# Designing a nanobody against phosphopantothenoylcysteine decarboxylase

Target, phosphopantothenoylcysteine decarboxylase from Pentapetalae: MASAETAGTERGLLPTNGAPRKPRILLAASGSVAAIKFANLCHCFSEWAEVKAVATKASLHFIDRASLPRDVVLYTDEDEWSSWSKIGDSVLHIELRRWADIMIIAPLSANTLGKIAGGLCDNLLTCIVRAWDYTKPLFVAPAMNTFMWNNPFTERHLMTVDELGISLIPPVSKRLACGDYGNGAMAEPSHIYSTVRLFYESRVQAGSSNF

Starting nanobody: QVQLQESGGGLVAAGGSLRLSCAASGNTSSIRRMGWYRQAPGKERELVASINRGGVTNYADSVKGRFTISRDNAKNTVYLAMASLKPEDTAVYYCAAAVSILRPVVDFFPGSYDYWGQGTQVTVSS

Here is the predicted structure of the unmutated complex.
């Protein structure tokens, strides 16, 4: 039945549909004991985002897979091999970079930092980064012992990845068994979460729709 | 220490163009990112555009396609080319620079920048 209303003054009272879709967060872990906190990060982000996870072989030693949220899929290097079986299949690291709105590497080990800075892509995580779309945010939270943190290569590599457009969440000071303070401990999961969440909300509030 | 000096502001008719310049002096080799922010009367300062040492740019949605940020490393100068200007672009435009690698850079947050210029007024008449 056609409406008799013809004037351009008709008001819509429908709910606003301006809210962006749930963000897609790719959380990744590389080989550091700080990866014991990785499941906590997955839980934090799952509360407001759709989460997929990636882990290097070395980080798997520290990750309790049973403690991950049930709706978070953890991808490994073995999954990349098994996901391609015939001509026409998508490549896993390309699918993941395409899916993600935001990528977060926490912990970022000294080794993986060096690989990224050098453009190496010898595992799933580094292949995702090597194929990354730098119009999308990529955050890293370094985690390494104080000697590695103070090594001149660390600053050099951090400057290199900054120039690519990668955002650093700096490590914190931590008391060592000897009583001194060491640098290089990963930022707390709650701080990583709040930093990324505030970034996301600032982009939505500033009128950005590219999330 | 880094010092920033903006120039190029002024009055322009809607649809017109302007180019802002920000010259950096002092310890400019330590600058890893520069950006333009703007503040309209009664509003909070907001990101317009940023550019890092590698040439990676970021733009606010409201200016994408109309504004272009660029950098002349030899002159330590960052430019903001503004085209198709609208009255809502009227604001004081501020140049900002970040030098610390150990501070998170989230372009929206002005606290991510260590140095600021004095600002230059851009007025777009309807």
């Amino acid at each position: 039945m056609a409406s008799a209303e013809t004037a351009g003054t008709e008001r819509g009272l429908l709910p606003t549909n301006g809210a962006p879709r749930k963000p897609r967060i790719l959380l990744a872990a590389s080989g550091s004991v700080a990866a014991i906190k990785f499941a906590n990060l997955c839980h934090c982000f799952s509360e407001w985002a759709e989460v997929k996870a990636v882990a290097t072989k070395a980080s798997l030693h520290f990750i309790d897979r049973a403690s991950l949220p049930r709706d978070v899929v953890l991808y490994t290097d073995e999954d990349e091999w098994s996901s391609w079986s015939k001509i026409g299949d998508s490549v896993l690291h390309i699918e993941l970079r395409r899916w993600a709105d935001i990528m977060i590497i926490a912990p970022l080990s000294a080794n993986t930092l060096g690989k990224i800075a050098g453009g190496l892509c010898d595992n799933l995580l580094t292949c995702i980064v090597r194929a990354w779309d730098y119009t999308k945010p990529l955050f890293v939270a370094p985690a390494m012992n104080t000697f590695m943190w103070n090594n001149p290569f660390t600053e050099r590599h951090l400057m290199t990845v900054d120039e690519l457009g990668i955002s650093l969440i700096p490590p914190v000071s931590k008391r060592l068994a000897c009583g001194d303070y060491g640098n290089g401990a990963m930022a707390e999961p709650s701080h990583i979460y709040s930093t990324v969440r505030l970034f996301y909300e600032s982009r939505v509030q500033a009128g950005s729709s590219n999330f | 220490q880094v010092q920033l000096q903006e120039s190029g502001g002024g009055l322009v008719a809607a649809g017109g163009s302007l180019r802002l310049s920000c010259a950096a002096s002092g310890n400019t080799s330590s600058i890893r990112r520069m950006g333009w922010y703007r503040q309209a009367p009664g509003k909070e300062r907001e990101l317009v555009a940023s550019i890092n040492r590698g040439g990676v740019t970021n733009y606010a949605d409201s200016v994408k396609g109309r504004f272009t940020i660029s950098r002349d490393n030899a002159k330590n100068t960052v430019y903001l080319a503004m085209a198709s200007l609208k009255p809502e672009d009227t604001a004081v435009y501020y140049c900002a620079a970040a030098v610390s690698i150990l501070r998170p850079v989230v372009d929206f947050f002005p606290g991510s920048y260590d140095y600021w210029g004095q600002g230059t007024q851009v007025t777009v008449s309807s």

The site spans an acidic helix bearing Asp162 and Glu163, a strand at Ser167 and Leu168, and hydrophobic residues including Trp149, Leu198 and Phe199. Numbering is sequential along each chain, not an antibody scheme; here, residues above 126 are the target's and the rest the binder's.

All structures and binding outcomes here are computed, not measured. The starting nanobody is the current lead until a trial improves on it.

## The acidic helix and its neighbours

Problem 1. Is binding impaired by R53D, P104E and F109W?

Solution. Yes, predicted binding is impaired. In the current lead, Arg53 rests against target Met159 and Glu163, Pro104 against Pro170, and Phe109 against Leu198 and Phe199. The variant cannot be placed reliably, though Asp53 may be repelled by Glu163.

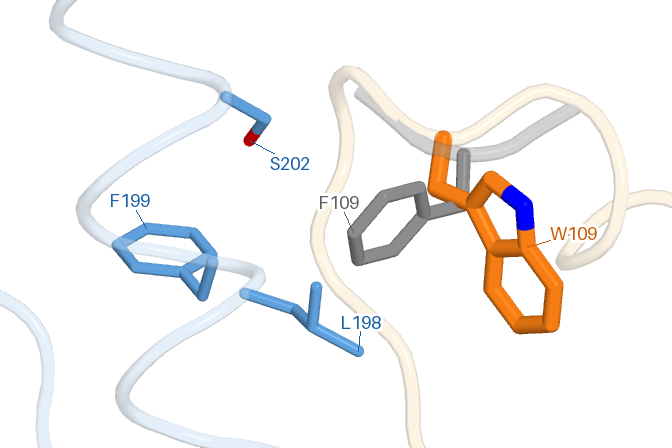
F109W, overlaid on the earlier pose near Leu198 and Phe199, with the old side chain gray, the new orange and target residues blue. Here and below, any dashes link polar atoms that lie close in one sampled model; the text follows the consensus of the predictions, so the two can differ.

Problem 2. Do R32P, N52I and L102Q compromise binding?

Solution. Yes, modelled binding suffers, and the pose is uncertain. Proline cannot reproduce Arg32's salt bridge to target Asp162, nor isoleucine Asn52's hydrogen bonds to the Asp162 and Glu163 backbone. Glutamine also puts a polar group where Leu102 meets Trp149.

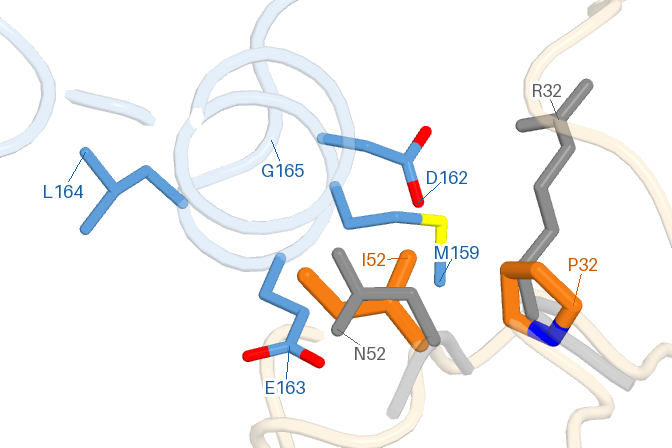
N52I and R32P, overlaid on the earlier pose near Asp162 and Glu163.

Problem 3. True or false: N52R and P104A would cost binding?

Solution. False; predicted binding improves, making this the current lead. Arg52 forms a salt bridge with target Asp162 and hydrogen-bonds to Ser167 and the backbone of Asp162 and Ile166. Its long, positive side chain plausibly suits these clustered oxygens. Ala104 only grazes Leu168. The pose shifts, Arg32 loses its salt bridge, and Asp61 gains one with target Arg203.

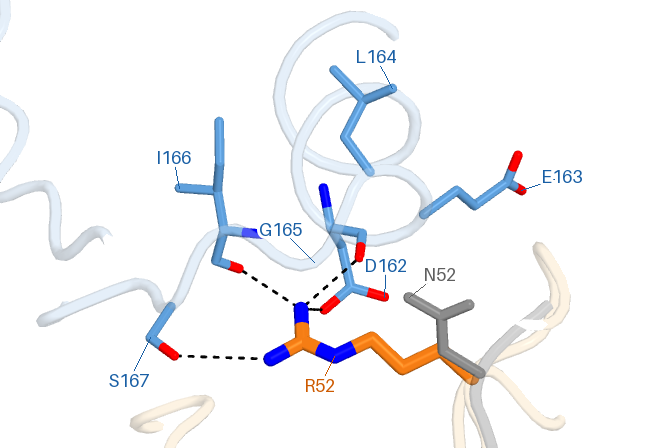
N52R beside Asp162, Ile166 and Ser167.

Problem 4. Are R52K and R53H neutral for binding?

Solution. No, they are predicted to be very detrimental, leaving no dependable pose. Lysine keeps the charge but probably cannot match Arg52's spread of hydrogen bonds. His53 also removes a positive charge beside target Glu163, so the blame is unassigned.

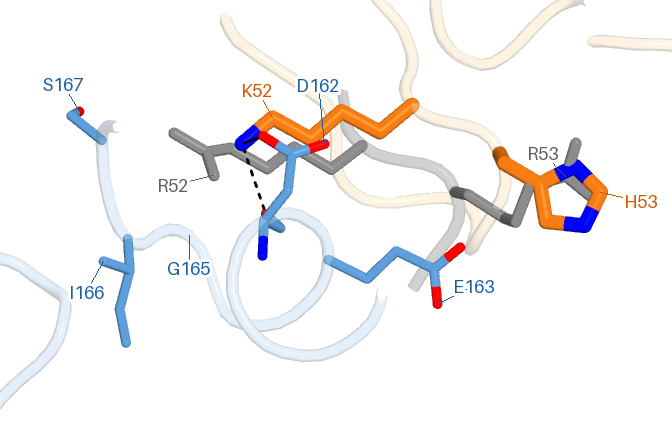
R52K and R53H near Asp162 and Glu163.

Problem 5. Is binding impaired by R52Y, L102S and V105T?

Solution. Yes, severely, in the prediction, and no trustworthy pose emerges. Tyrosine cannot make Arg52's salt bridge, and serine offers target Trp149 less surface than Leu102. Whether Thr105 keeps valine's backbone bond to Ser167 is unknown.

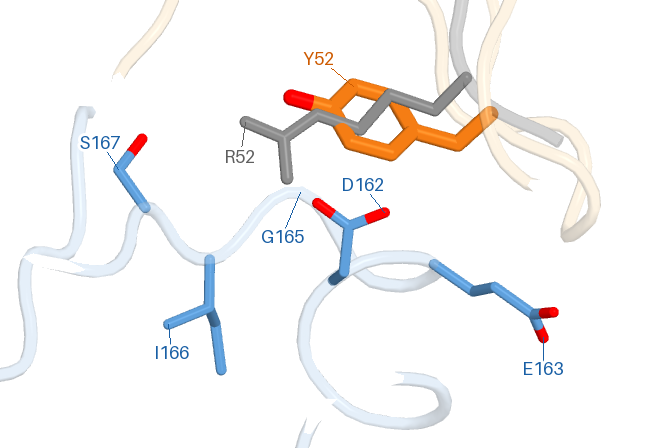
R52Y near Asp162 and Ile166.

## CDR3 and the central strand

Problem 6. Do I101K and L102R compromise binding?

Solution. Yes, computed binding falls sharply, with no settled pose. Charges replace the hydrophobic contacts of Ile101 with target Leu158 and Met159, and of Leu102 with Trp149. Burying either charge could be costly.

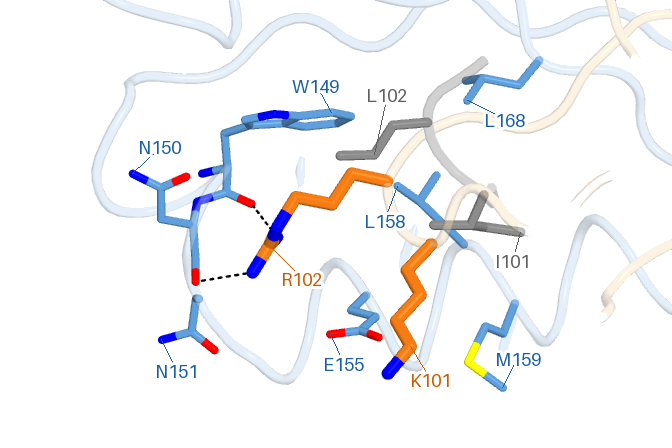
I101K and L102R near Trp149, Leu158 and Met159.

Problem 7. True or false: R33H, V105F and F109L would cost binding?

Solution. True, predicted binding drops. His33 trades a salt bridge with target Asp162 for a hydrogen bond. Leu109 keeps Leu198 but loses Thr195 and Phe199, while Phe105 retains the backbone bond to Ser167. Lost charge pairing and thinner packing may both matter.

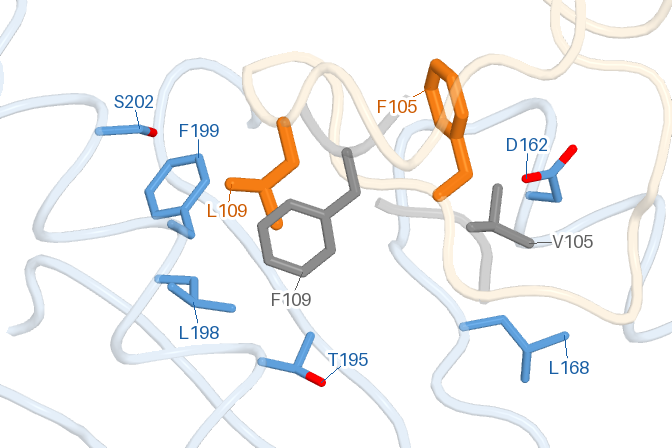
V105F and F109L near Leu168, Leu198 and Phe199.

Problem 8. Are G54L, V105L and F109M neutral for binding?

Solution. No, the model finds them detrimental. Leu54 settles against target Glu163, and Leu105 moves its backbone bond from Ser167 to Leu168. Met109, however, only brushes Thr195 and Leu198, and both it and Val106 lose Phe199. This patch seems to prefer a ring at 109.

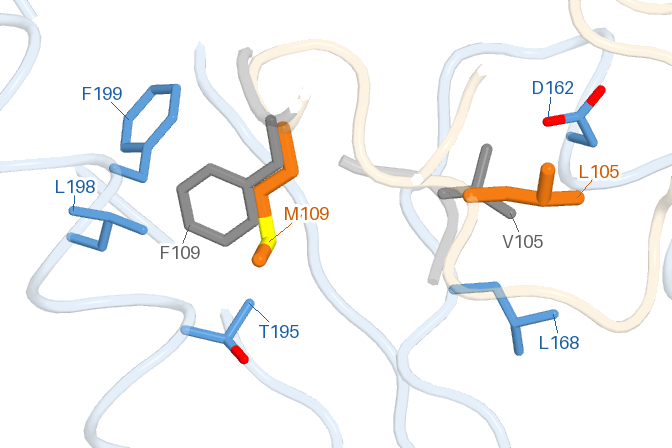
V105L and F109M near Leu168, Thr195 and Leu198.

Problem 9. Is binding impaired by R53K, L102K and V105S?

Solution. Not at all; predicted binding is greatly enhanced, and this becomes the current lead. Lys53 stays against target Glu163. Lys102 preserves leucine's packing on Trp149 and adds a hydrogen bond to its backbone. Ser105 bonds to the Leu168 backbone through both its own backbone and its hydroxyl. These added bonds probably share the credit.

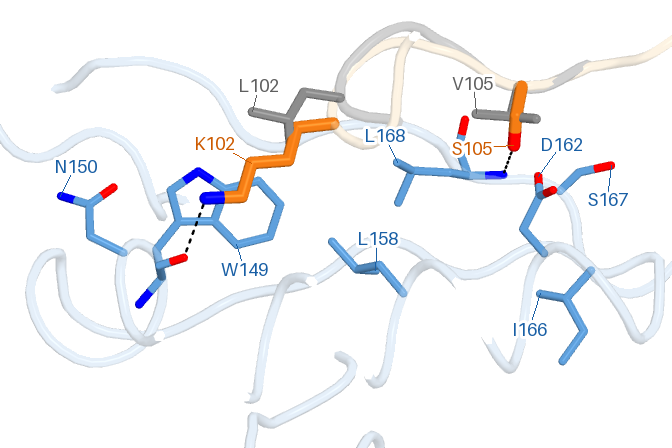
V105S and L102K beside Leu168 and Trp149.

Problem 10. Do S105A and V106Y compromise binding?

Solution. Yes, modelled binding weakens. Ala105 makes backbone bonds to the strand but lacks serine's hydroxyl. Tyr106 keeps target Phe139 while exchanging Phe199 for Thr195, and Phe109 loses Thr195 and Phe199, suggesting that the larger ring crowds it.

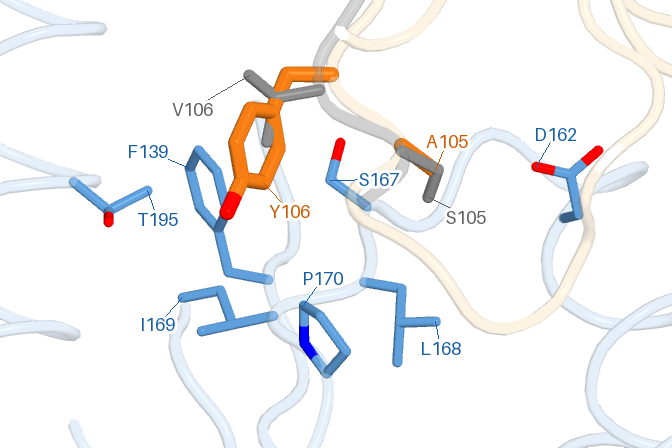
V106Y and S105A near Phe139, Leu168 and Thr195.

Problem 11. True or false: R52N, K102L and F109L would cost binding?

Solution. True, the predicted loss is large. Asn52 bonds to the backbone of target Asp162 and Glu163 but gives up the salt bridge and Ile166. Leu102 touches Trp149 without a hydrogen bond, and Leu109 scarcely reaches Leu198. All three may contribute.

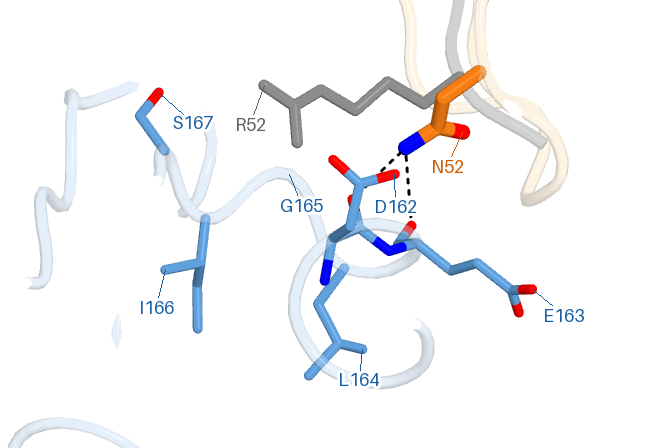
R52N beside Asp162, Glu163 and Ile166.

Problem 12. Are R52N and S105V neutral for binding?

Solution. No, they are computed to be very detrimental. Asn52 again lacks the salt bridge. Val105 keeps its backbone bond to target Leu168 and touches Pro170, but loses the hydroxyl's bond, and the pose shifts. Lys102 and Phe109 evidently cannot compensate.

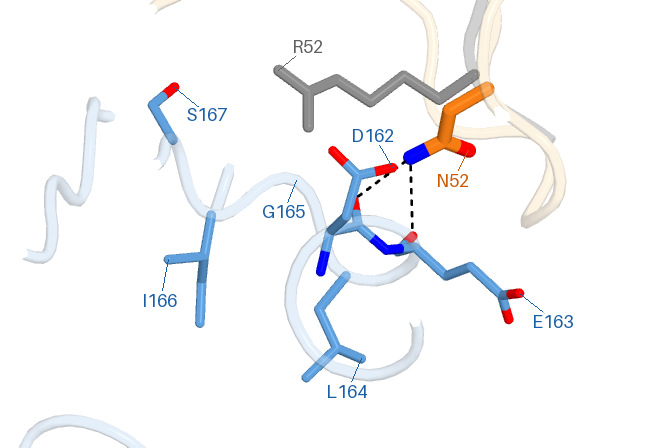
R52N near Asp162 and Ile166.

## The C-terminal helix, tail and surroundings

Problem 13. Is binding impaired by N58R, R103K and F108L?

Solution. Not at all; predicted binding rises greatly, and this becomes the current lead. Asn58 has no steady contact, whereas Arg58 bonds to the target's Gly165 backbone and lies against Val204. Leu108 keeps Phe199 and exchanges Arg203 for Ser202; Lys103, like arginine, makes little contact.

The pose shifts: Leu47 meets Val204, while Thr57 and Tyr59 pair backbones with Gly207 and Gln205. Engaging this tail probably explains the gain, though no substitution is tested alone.

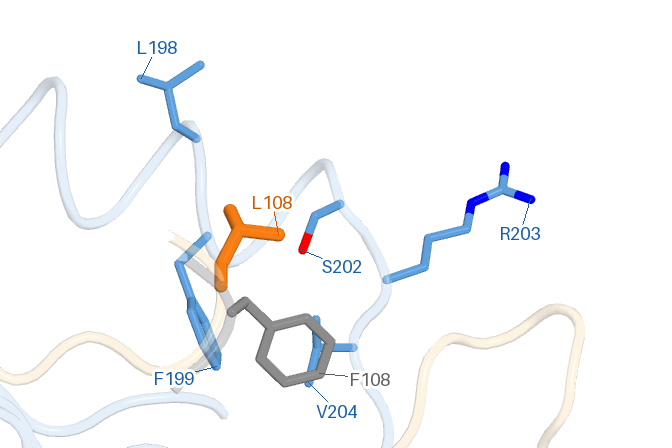
F108L near Phe199, Ser202 and Arg203.

Problem 14. Do R33E, R58N and I101V compromise binding?

Solution. Yes, expected binding declines. Glu33 puts a like charge beside target Asp162, although Arg32 regains its salt bridge there. Val101 keeps Glu155, Leu158 and Met159 but loses Asp162. Asn58 bonds to Arg203 instead of Gly165, and the shifted pose loses the tail's backbone pairing. Repulsion and a looser tail are both plausible causes.

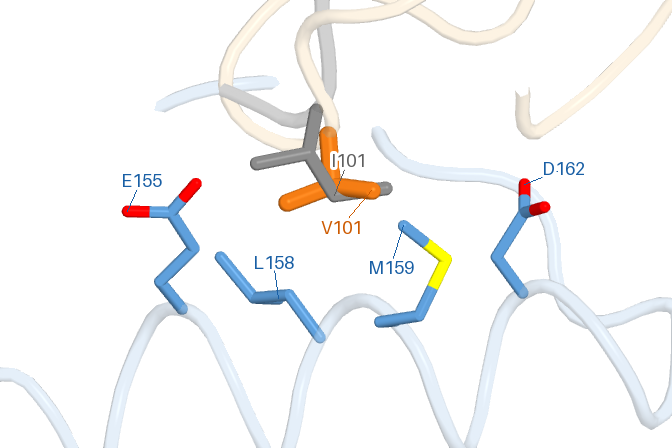
I101V near Glu155, Leu158 and Met159.

Problem 15. True or false: K102S, S105T and L108Y would cost binding?

Solution. True, predicted binding falls steeply. Ser102 loses target Trp149 altogether. Thr105 keeps both bonds to Leu168 but not the one to Ser167, and Tyr108 exchanges Ser202 for Arg203. The pose shifts and contacts with Val204 and Gly207 disappear, perhaps because the ring obstructs the tail.

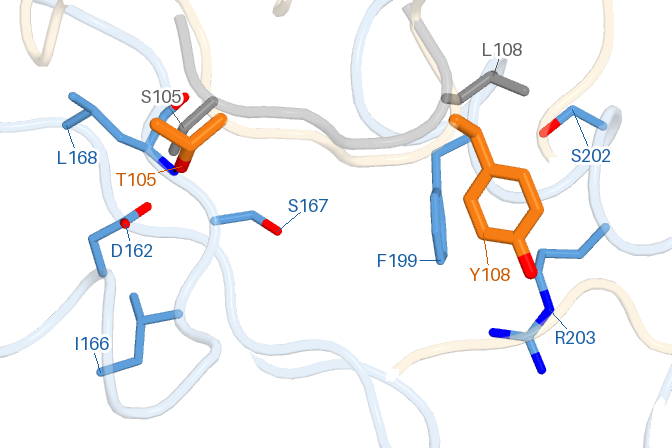
S105T and L108Y near Leu168, Phe199 and Arg203.

## What the target wants

The best design comes from trial 13, with a confidently modelled interface and far better predicted binding than the start. It carries N52R, R53K, N58R, L102K, R103K, P104A, V105S and F108L.

Its sequence: QVQLQESGGGLVAAGGSLRLSCAASGNTSSIRRMGWYRQAPGKERELVASIRKGGVTRYADSVKGRFTISRDNAKNTVYLAMASLKPEDTAVYYCAAAVSIKKASVDLFPGSYDYWGQGTQVTVSS

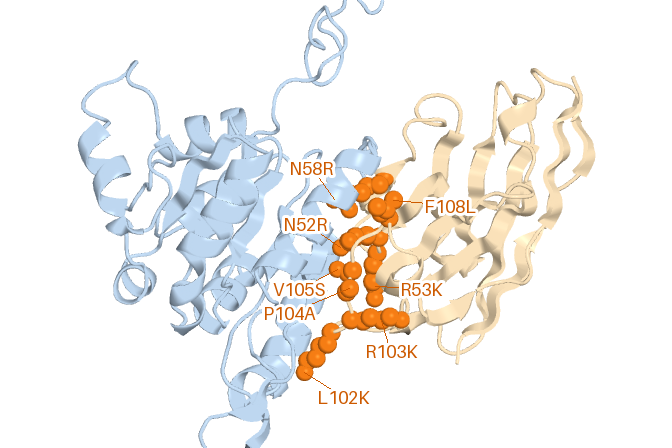
The whole final complex, with the target pale blue, the binder pale orange and changed side chains as orange spheres.

The predictions favor positive side chains at the acidic helix: Arg33 and Arg52 for target Asp162, and Lys53 beside Glu163. They also favor donors that reach exposed backbone: Lys102 at Trp149, a small Ser105 at Leu168, and Arg58 at Gly165, with binder positions 57 and 59 pairing along the tail.

Hydrophobic packing completes the interface, with Ile101 on Leu158 and Met159, Val106 on Phe139 and Phe199, Leu108 on Phe199, and Phe109 on Thr195 and Leu198.

The predictions argue against acids at 33 or 53, replacing Arg52 or Phe109, a charge at 101, a short side chain at 102, and tyrosine at 106 or 108. Because every trial combines substitutions, each preference remains an inference.